The target was small ribosomal subunit protein eS24 from Nitrososphaerota, or possibly one domain of it.

Target sequence: MGIKMLEKLSESRNDVIGRSELILVADVDGGTPSRGETIKAVSELLKIDTNRLALVRIKPSFGSSKTLINVRVYDTPEALLIFEPRYRLIRQGLLEPKKEKGRAAS

Starting nanobody, numbered sequentially along the chain: QVQLQESGGGLVQAGGSLRLSCAASGRTSSIAMYGWFRQAPGKEREFVAAIIVRNGKTYDADSVKGRFAISRDNAKNTVYLQMNSLKPEDTAVYYCAAVVVYSGYGVLEVDEYWGQGTQVTVSS

Predicted starting complex, target first:
């Protein structure tokens, strides 16, 4: 079970903030892969550390026969920390939840 | 937006061949992947074959491997499904589909478009 194929479908560059946005297609055994499994596979394909990757979306496509992955690749880990929304950084384990005024935990 | 139109379906004897065509129009430069699917009466739609525009790699369902081949004519914005050694079990409506990727305000967006289908009937 897992990702059997991972290919780049499209790439778009944003030089202003130093990132590339990619659409990848995957062939997957046993349903949609976990976000952790997906990030690891993307890191291996691109030979880029996970601290430079943001997983924007995983969705089934072609009637669920393929899985599409929208990922952002930042030039530096610092750029990722600056430009990605806090919730995504927390979900990827790149930022620990903090308590702010009036919030419980996140 | 993208429009897809299938053609080339029809009645064929078992063991015969057909070639389906799918003509794409509209924002065709944004198409990143094409696929062929089929649906027999009373069954779920199933994947047949796909081709990635960027690198030309193809993928086939096991049920048609060695018998069907997807290909693309870049100049005509057309994909084909060559169907050989046809069996009655291949009888279905065949659909063309496309995954479209385009940029809106610096963010990539993904859409999926389907054709209306073309009937293939394989007689014994």

All structures and binding outcomes here were predicted by computation, and none was measured.

## Mutant 1: positions 101 and 110

The binder received proline in place of Val101 and phenylalanine in place of Val110, both in CDR3. Val101 had touched the target's Ser10 and Ile23, and Val110 its Ile23 and Leu68. The mutant ended up a weaker predicted binder, so the starting design remained the incumbent. Pro101 kept only Ile23, while Phe110 left it for the target's Lys59 and Ser61, retaining Leu68. Poorer packing around Ile23 may have outweighed a new salt bridge from binder Glu109 to target Arg57.

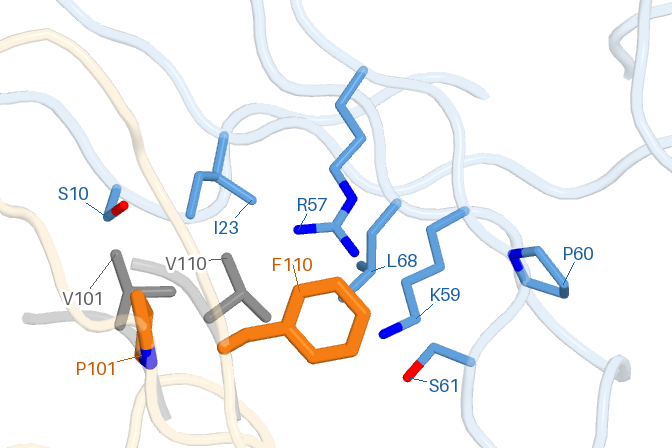
Pro101 and Phe110 near target Ile23 and Leu68, with old side chains gray, new ones orange and target residues blue. The close-ups each come from a single predicted structure, whose polar contacts are dashed; the description keeps to bonds found in a majority of the models.

## Mutant 2: position 55

Proline went in place of Asn55, a CDR2 residue hydrogen-bonded to target Glu7. The mutation yielded a looser binder in the model. Proline, which cannot donate a hydrogen bond, found no lasting contact, and binder Arg54 left target Lys8, suggesting a disturbed loop.

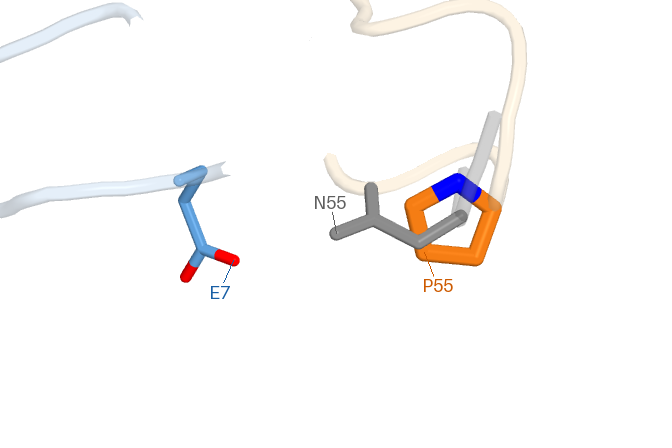
Proline in place of Asn55, with target Glu7.

## Mutant 3: position 59

This mutant had tryptophan in place of CDR2's Tyr59, which had rested on target Met5 and hydrogen-bonded to Glu7. The change left the predicted interaction about as strong, and it was not kept. Trp59 held Met5 and reached target Val25, so extra nonpolar contact perhaps offset the lost hydrogen bond.

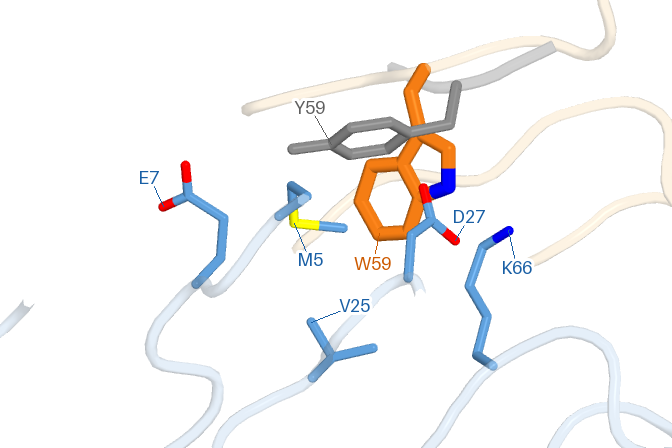
Tryptophan in place of Tyr59, with target Met5, Glu7 and Val25.

## Mutant 4: positions 35 and 59

Tyrosine went in place of CDR1's Gly35, which had grazed target Phe62, and phenylalanine in place of Tyr59, the partner of target Met5 and Glu7. Introducing both raised predicted affinity, making this the incumbent. Tyr35 hydrogen-bonded to the target's Ser61 and Gly63 backbone and touched Ser64, while Phe59 lay against its Met5, Glu7 and Lys66. Filling the space beside glycine plausibly helped, though neither mutation was tested alone.

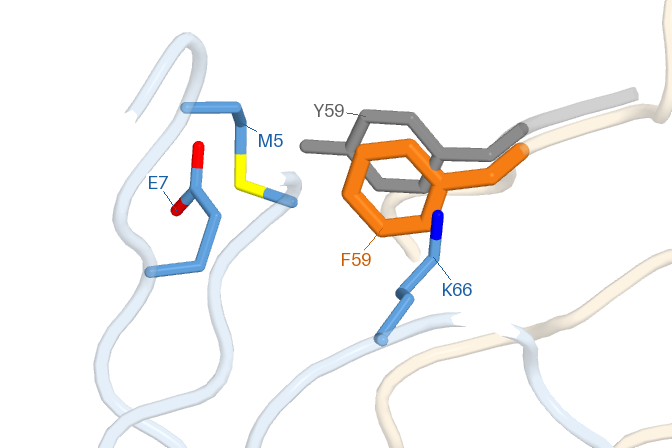
Phenylalanine in place of Tyr59, with target Met5, Glu7 and Lys66.

## Mutant 5: position 57

Next came histidine in place of Lys57, a CDR2 residue salt-bridged to target Glu7. Modeling suggested that the binder gained affinity, and it became the incumbent. His57 lay against Glu7 and hydrogen-bonded to it, while binder Tyr35 shifted from target Gly63 to Phe62 and Lys66. An exposed salt bridge is often worth little, and the less flexible histidine may have been easier to hold in place.

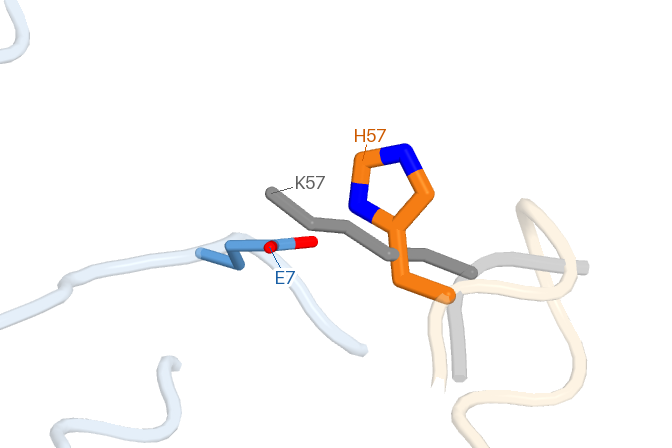
Histidine in place of Lys57, with target Glu7.

## Mutant 6: position 54

Glutamate went in place of CDR2's Arg54, which had leaned on target Lys8 despite their shared positive charge. Grafting this onto the incumbent loosened its predicted grip. Glu54 only skimmed the target's Lys8, Leu9 and Ser10. Arginine's packing probably mattered more than the repulsion, and target Glu7 and Glu11 may have disfavored another acid.

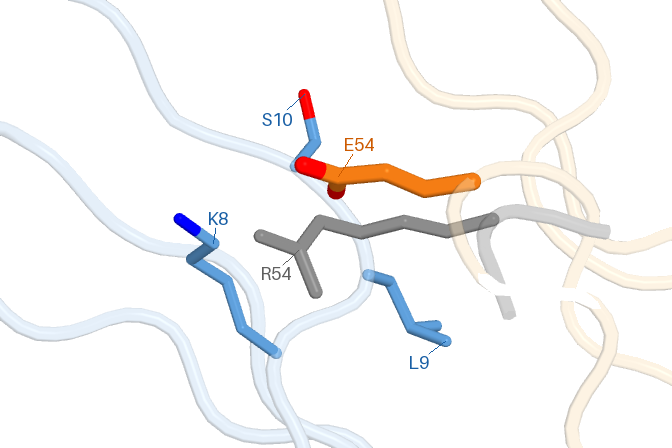
Glutamate in place of Arg54, with target Lys8, Leu9 and Ser10.

## Mutant 7: positions 52 and 108

The binder took valine in place of Ile52 and glycine in place of Leu108. In CDR2, Ile52 had touched target Glu7 and Leu9. In CDR3, Leu108 had spanned the target's Ser10 to Ser12 and Glu21 to Ile23, with a backbone hydrogen bond to Glu21. With these swaps, predicted binding ended up far weaker. No reliable pose emerged, but removing a leucine that bridged neighboring strands was a plausible cause.

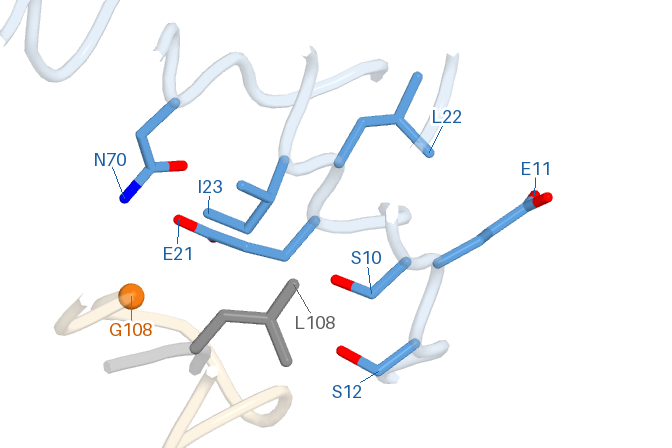
Glycine in place of Leu108, with target Ser12, Glu21 and Ile23.

## Mutant 8: positions 32 and 97

Leucine went in place of CDR1's Ala32, which had brushed target Leu9, and methionine in place of CDR3's Ala97, which had sat against target Phe62. Together they yielded a far looser predicted binder. The model could not place it confidently, perhaps because one or both larger side chains lacked room.

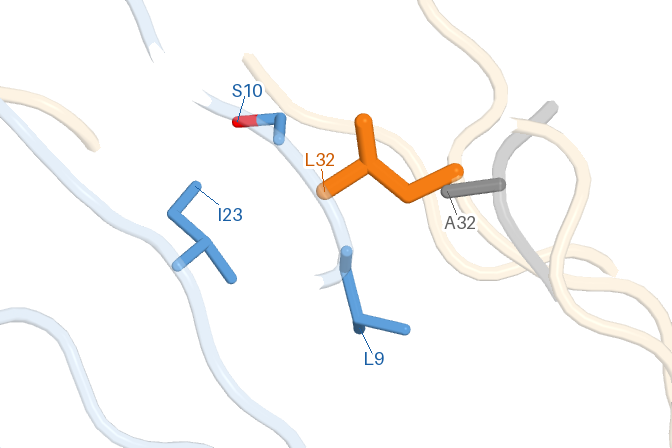
Leucine in place of Ala32, with target Leu9, Ser10 and Ile23.

## Mutant 9: positions 98 and 107

CDR3 received tyrosine in place of Ala98 and lysine in place of Val107. Ala98 had only grazed target Phe62, and Val107 the target's Ser12, Arg19 and Glu21. The pair greatly weakened the computed interaction and left no trustworthy pose. Such faint original contacts did not explain the loss.

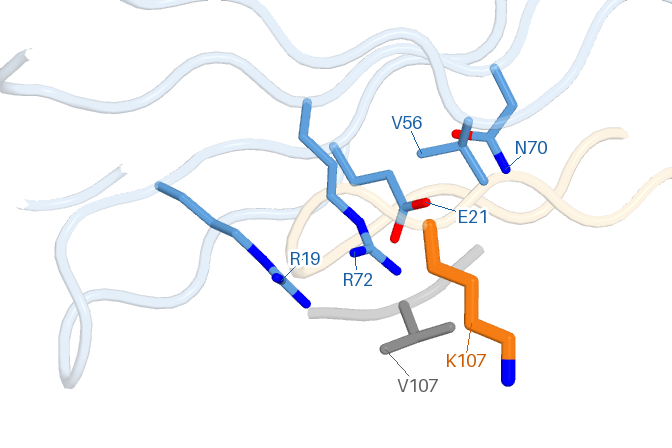
Lysine in place of Val107, overlaid on the incumbent's pose, with target Arg19 and Glu21.

## Mutant 10: positions 35 and 55

Leucine went in place of Tyr35, and tryptophan in place of Asn55. The old residues had hydrogen-bonded to target Ser61 and Glu7, respectively. Introducing both sharply lowered predicted affinity. Leu35 still touched target Phe62 and Lys66, and Trp55 met target Lys8, but those hydrogen bonds were gone. Nonpolar bulk apparently could not replace them.

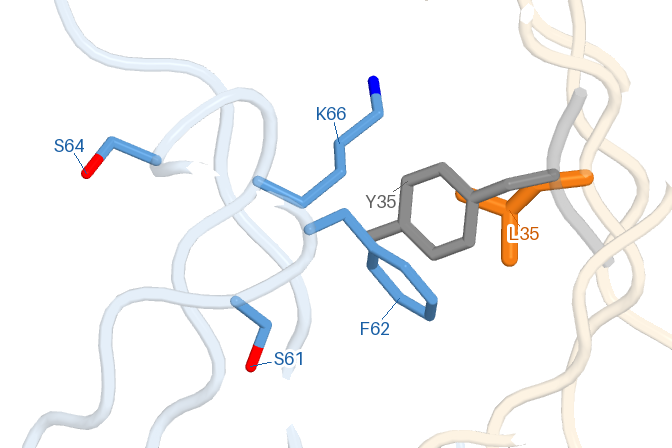
Leucine in place of Tyr35, with target Ser61, Phe62 and Lys66.

## Mutant 11: positions 101 and 105

CDR3 took leucine in place of Val101, which had rested on target Ser10 and Ile23, and serine in place of Tyr105, which had scarcely reached target Asn14. Modeling suggested that the binder lost much of its affinity. Its placement was uncertain, and either change might have altered the loop's shape.

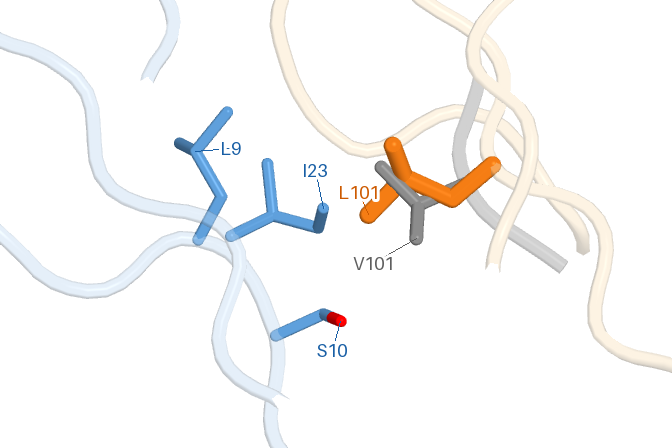
Leucine in place of Val101, with target Ser10 and Ile23.

## Mutant 12: positions 33 and 103

Leucine went in place of CDR1's Met33, which had covered target Leu9 and Val25, and threonine in place of CDR3's Ser103, which had brushed target Ser12. Adding these to the incumbent greatly loosened its modeled grip. No dependable pose remained. Branched leucine possibly fitted worse than flexible methionine, although the threonine could not be ruled out.

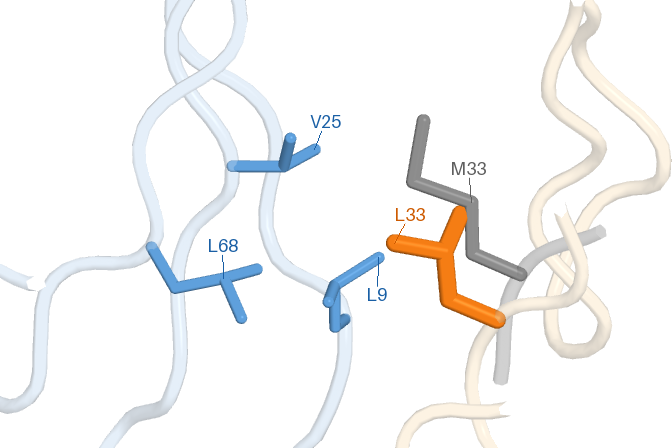
Leucine in place of Met33, with target Leu9 and Val25.

## Mutant 13: position 97

The only mutation was serine in place of Ala97, whose methyl group had met target Phe62. The binder ended up far weaker in the prediction, with no convincing pose. A hydroxyl may have been costly to bury there. Together with mutant 8, this suggested a preference for something small and nonpolar.

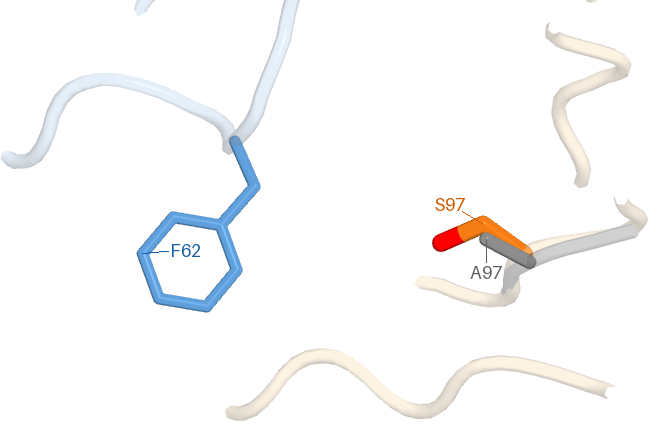
Serine in place of Ala97, with target Phe62.

## Mutant 14: positions 99 and 106

CDR3 received proline in place of Val99, which had touched target Leu68, and alanine in place of Gly106, which had skimmed the target around Ser12 and Glu21. These yielded a far looser predicted binder that could not be reliably positioned. Both substitutions restrict the backbone, so either could have distorted the loop.

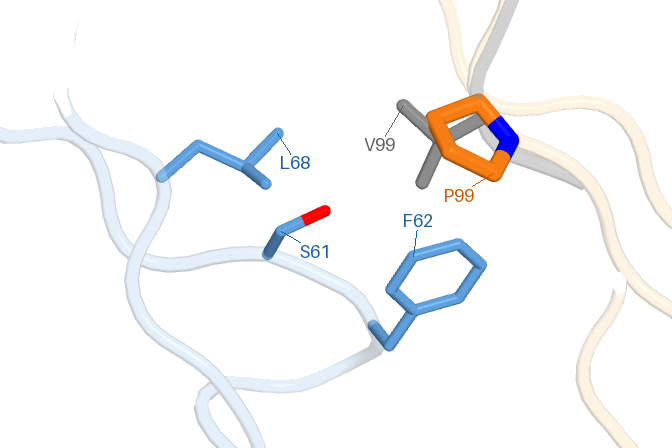
Proline in place of Val99, with target Phe62 and Leu68.

## Mutant 15: positions 101 and 110

Isoleucine went in place of Val101 and phenylalanine in place of Val110. Both valines had touched target Ile23. The combination weakened the predicted interaction. Ile101 kept the target's Ser10 and Ile23, Phe110 added its Arg57, Lys59 and Leu68, and binder Tyr35 slid from target Phe62 and Lys66 toward Gly63. These contacts gave no clear reason for the loss.

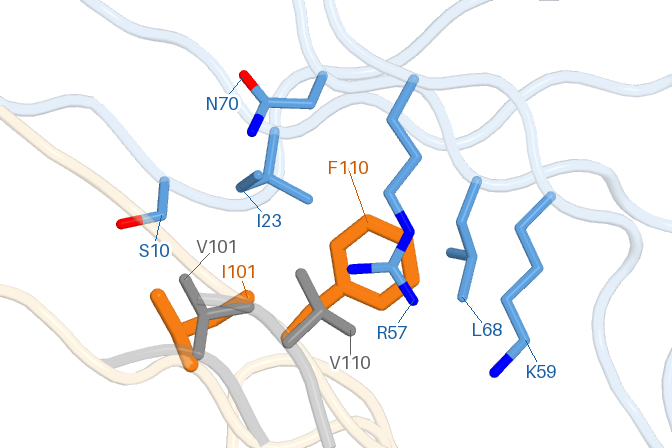
Isoleucine in place of Val101 and phenylalanine in place of Val110, with target Ile23, Arg57 and Leu68.

## Mutant 16: positions 107 and 110

The binder took glycine in place of Val107, which had grazed target Ser12, Arg19 and Glu21, and tryptophan in place of Val110, which had touched target Ile23. Introducing them raised predicted affinity, and this mutant became the incumbent. Trp110 covered the target's Ile23, Arg57 and Leu68. Gly107 merely brushed Glu21, but neighboring Gly106 gained a backbone hydrogen bond to target Arg72. The broad ring and a more flexible loop may both have contributed.

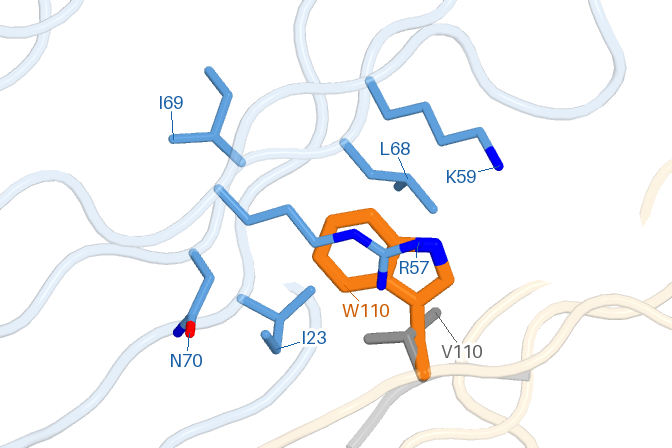
Tryptophan in place of Val110, with target Ile23, Arg57 and Leu68.

## Mutant 17: position 59

Proline went in place of Phe59, which had lain against target Met5 and Lys66. Modeling suggested that the binder lost affinity. Pro59 made no stable contact, probably lacking the reach that had let tyrosine, tryptophan and phenylalanine all meet Met5.

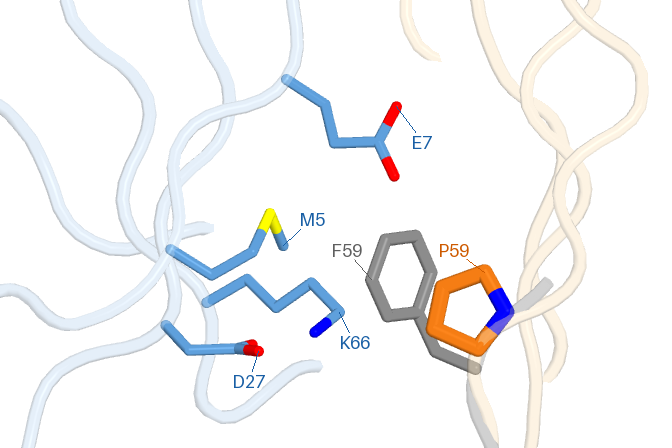
Proline in place of Phe59, with target Met5 and Lys66.

## Mutant 18: positions 52 and 107

Proline went in place of Ile52, which had touched target Glu7 and Leu9, and alanine in place of Gly107, which had brushed target Glu21. Grafting them onto the incumbent loosened its predicted grip. Pro52 kept only Leu9, and Ala107 stayed peripheral. Lost packing or stiffer loops may have outweighed a new salt bridge between binder Arg54 and target Glu11.

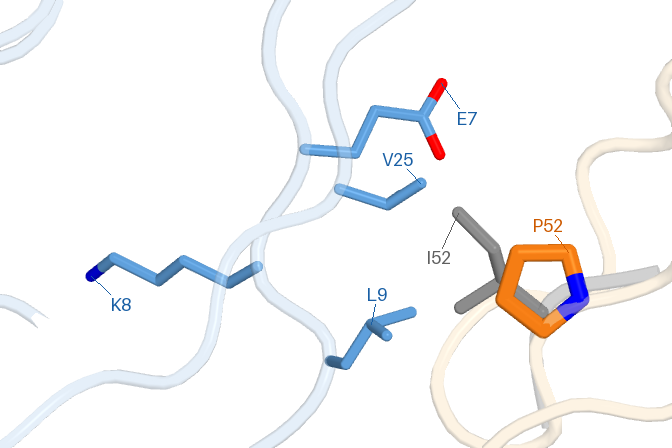
Proline in place of Ile52, with target Glu7 and Leu9.

## The resulting design

Mutant 16 was the overall best, predicted to bind far better than the starting design and with a confidently modeled interface. It carried the new residues Tyr35, His57, Phe59, Gly107 and Trp110.

Final sequence: QVQLQESGGGLVQAGGSLRLSCAASGRTSSIAMYYWFRQAPGKEREFVAAIIVRNGHTFDADSVKGRFAISRDNAKNTVYLQMNSLKPEDTAVYYCAAVVVYSGYGGLEWDEYWGQGTQVTVSS

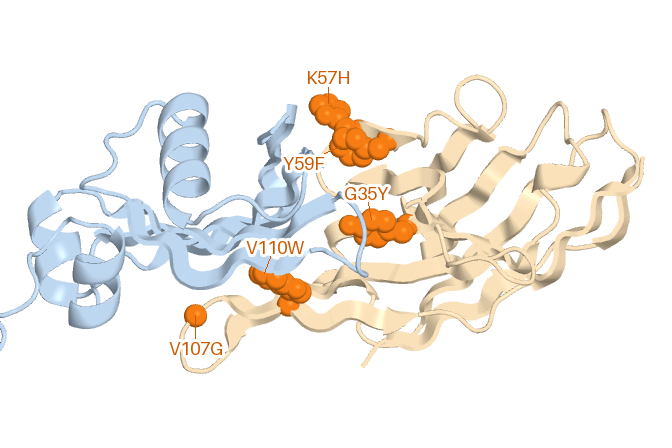
The whole final complex, with the target pale blue, the binder pale orange and side chains that differ from the start as orange spheres.

The predictions favored nonpolar cover for the target's strands: binder Met33 and Ile52 on Leu9, an aromatic residue at 59 on Met5, and Val101, Leu108 and Trp110 around Ile23. Target Phe62 was best surrounded by the binder's small Ala97 and aromatic Tyr35, Phe37 and Trp114. Favored hydrogen bonds ran from binder Asn55 and His57 to target Glu7, from Tyr35 and Glu112 to target Ser61, and from the backbone at Gly106 and Leu108 to target Arg72 and Glu21.

The predictions disfavored proline at binder positions 55 and 59, glutamate at 54 and serine at 97. With less certainty, because these mutations came in pairs, they also argued against proline at 52, 99 or 101, phenylalanine at 110, and stripping Leu108 of its side chain.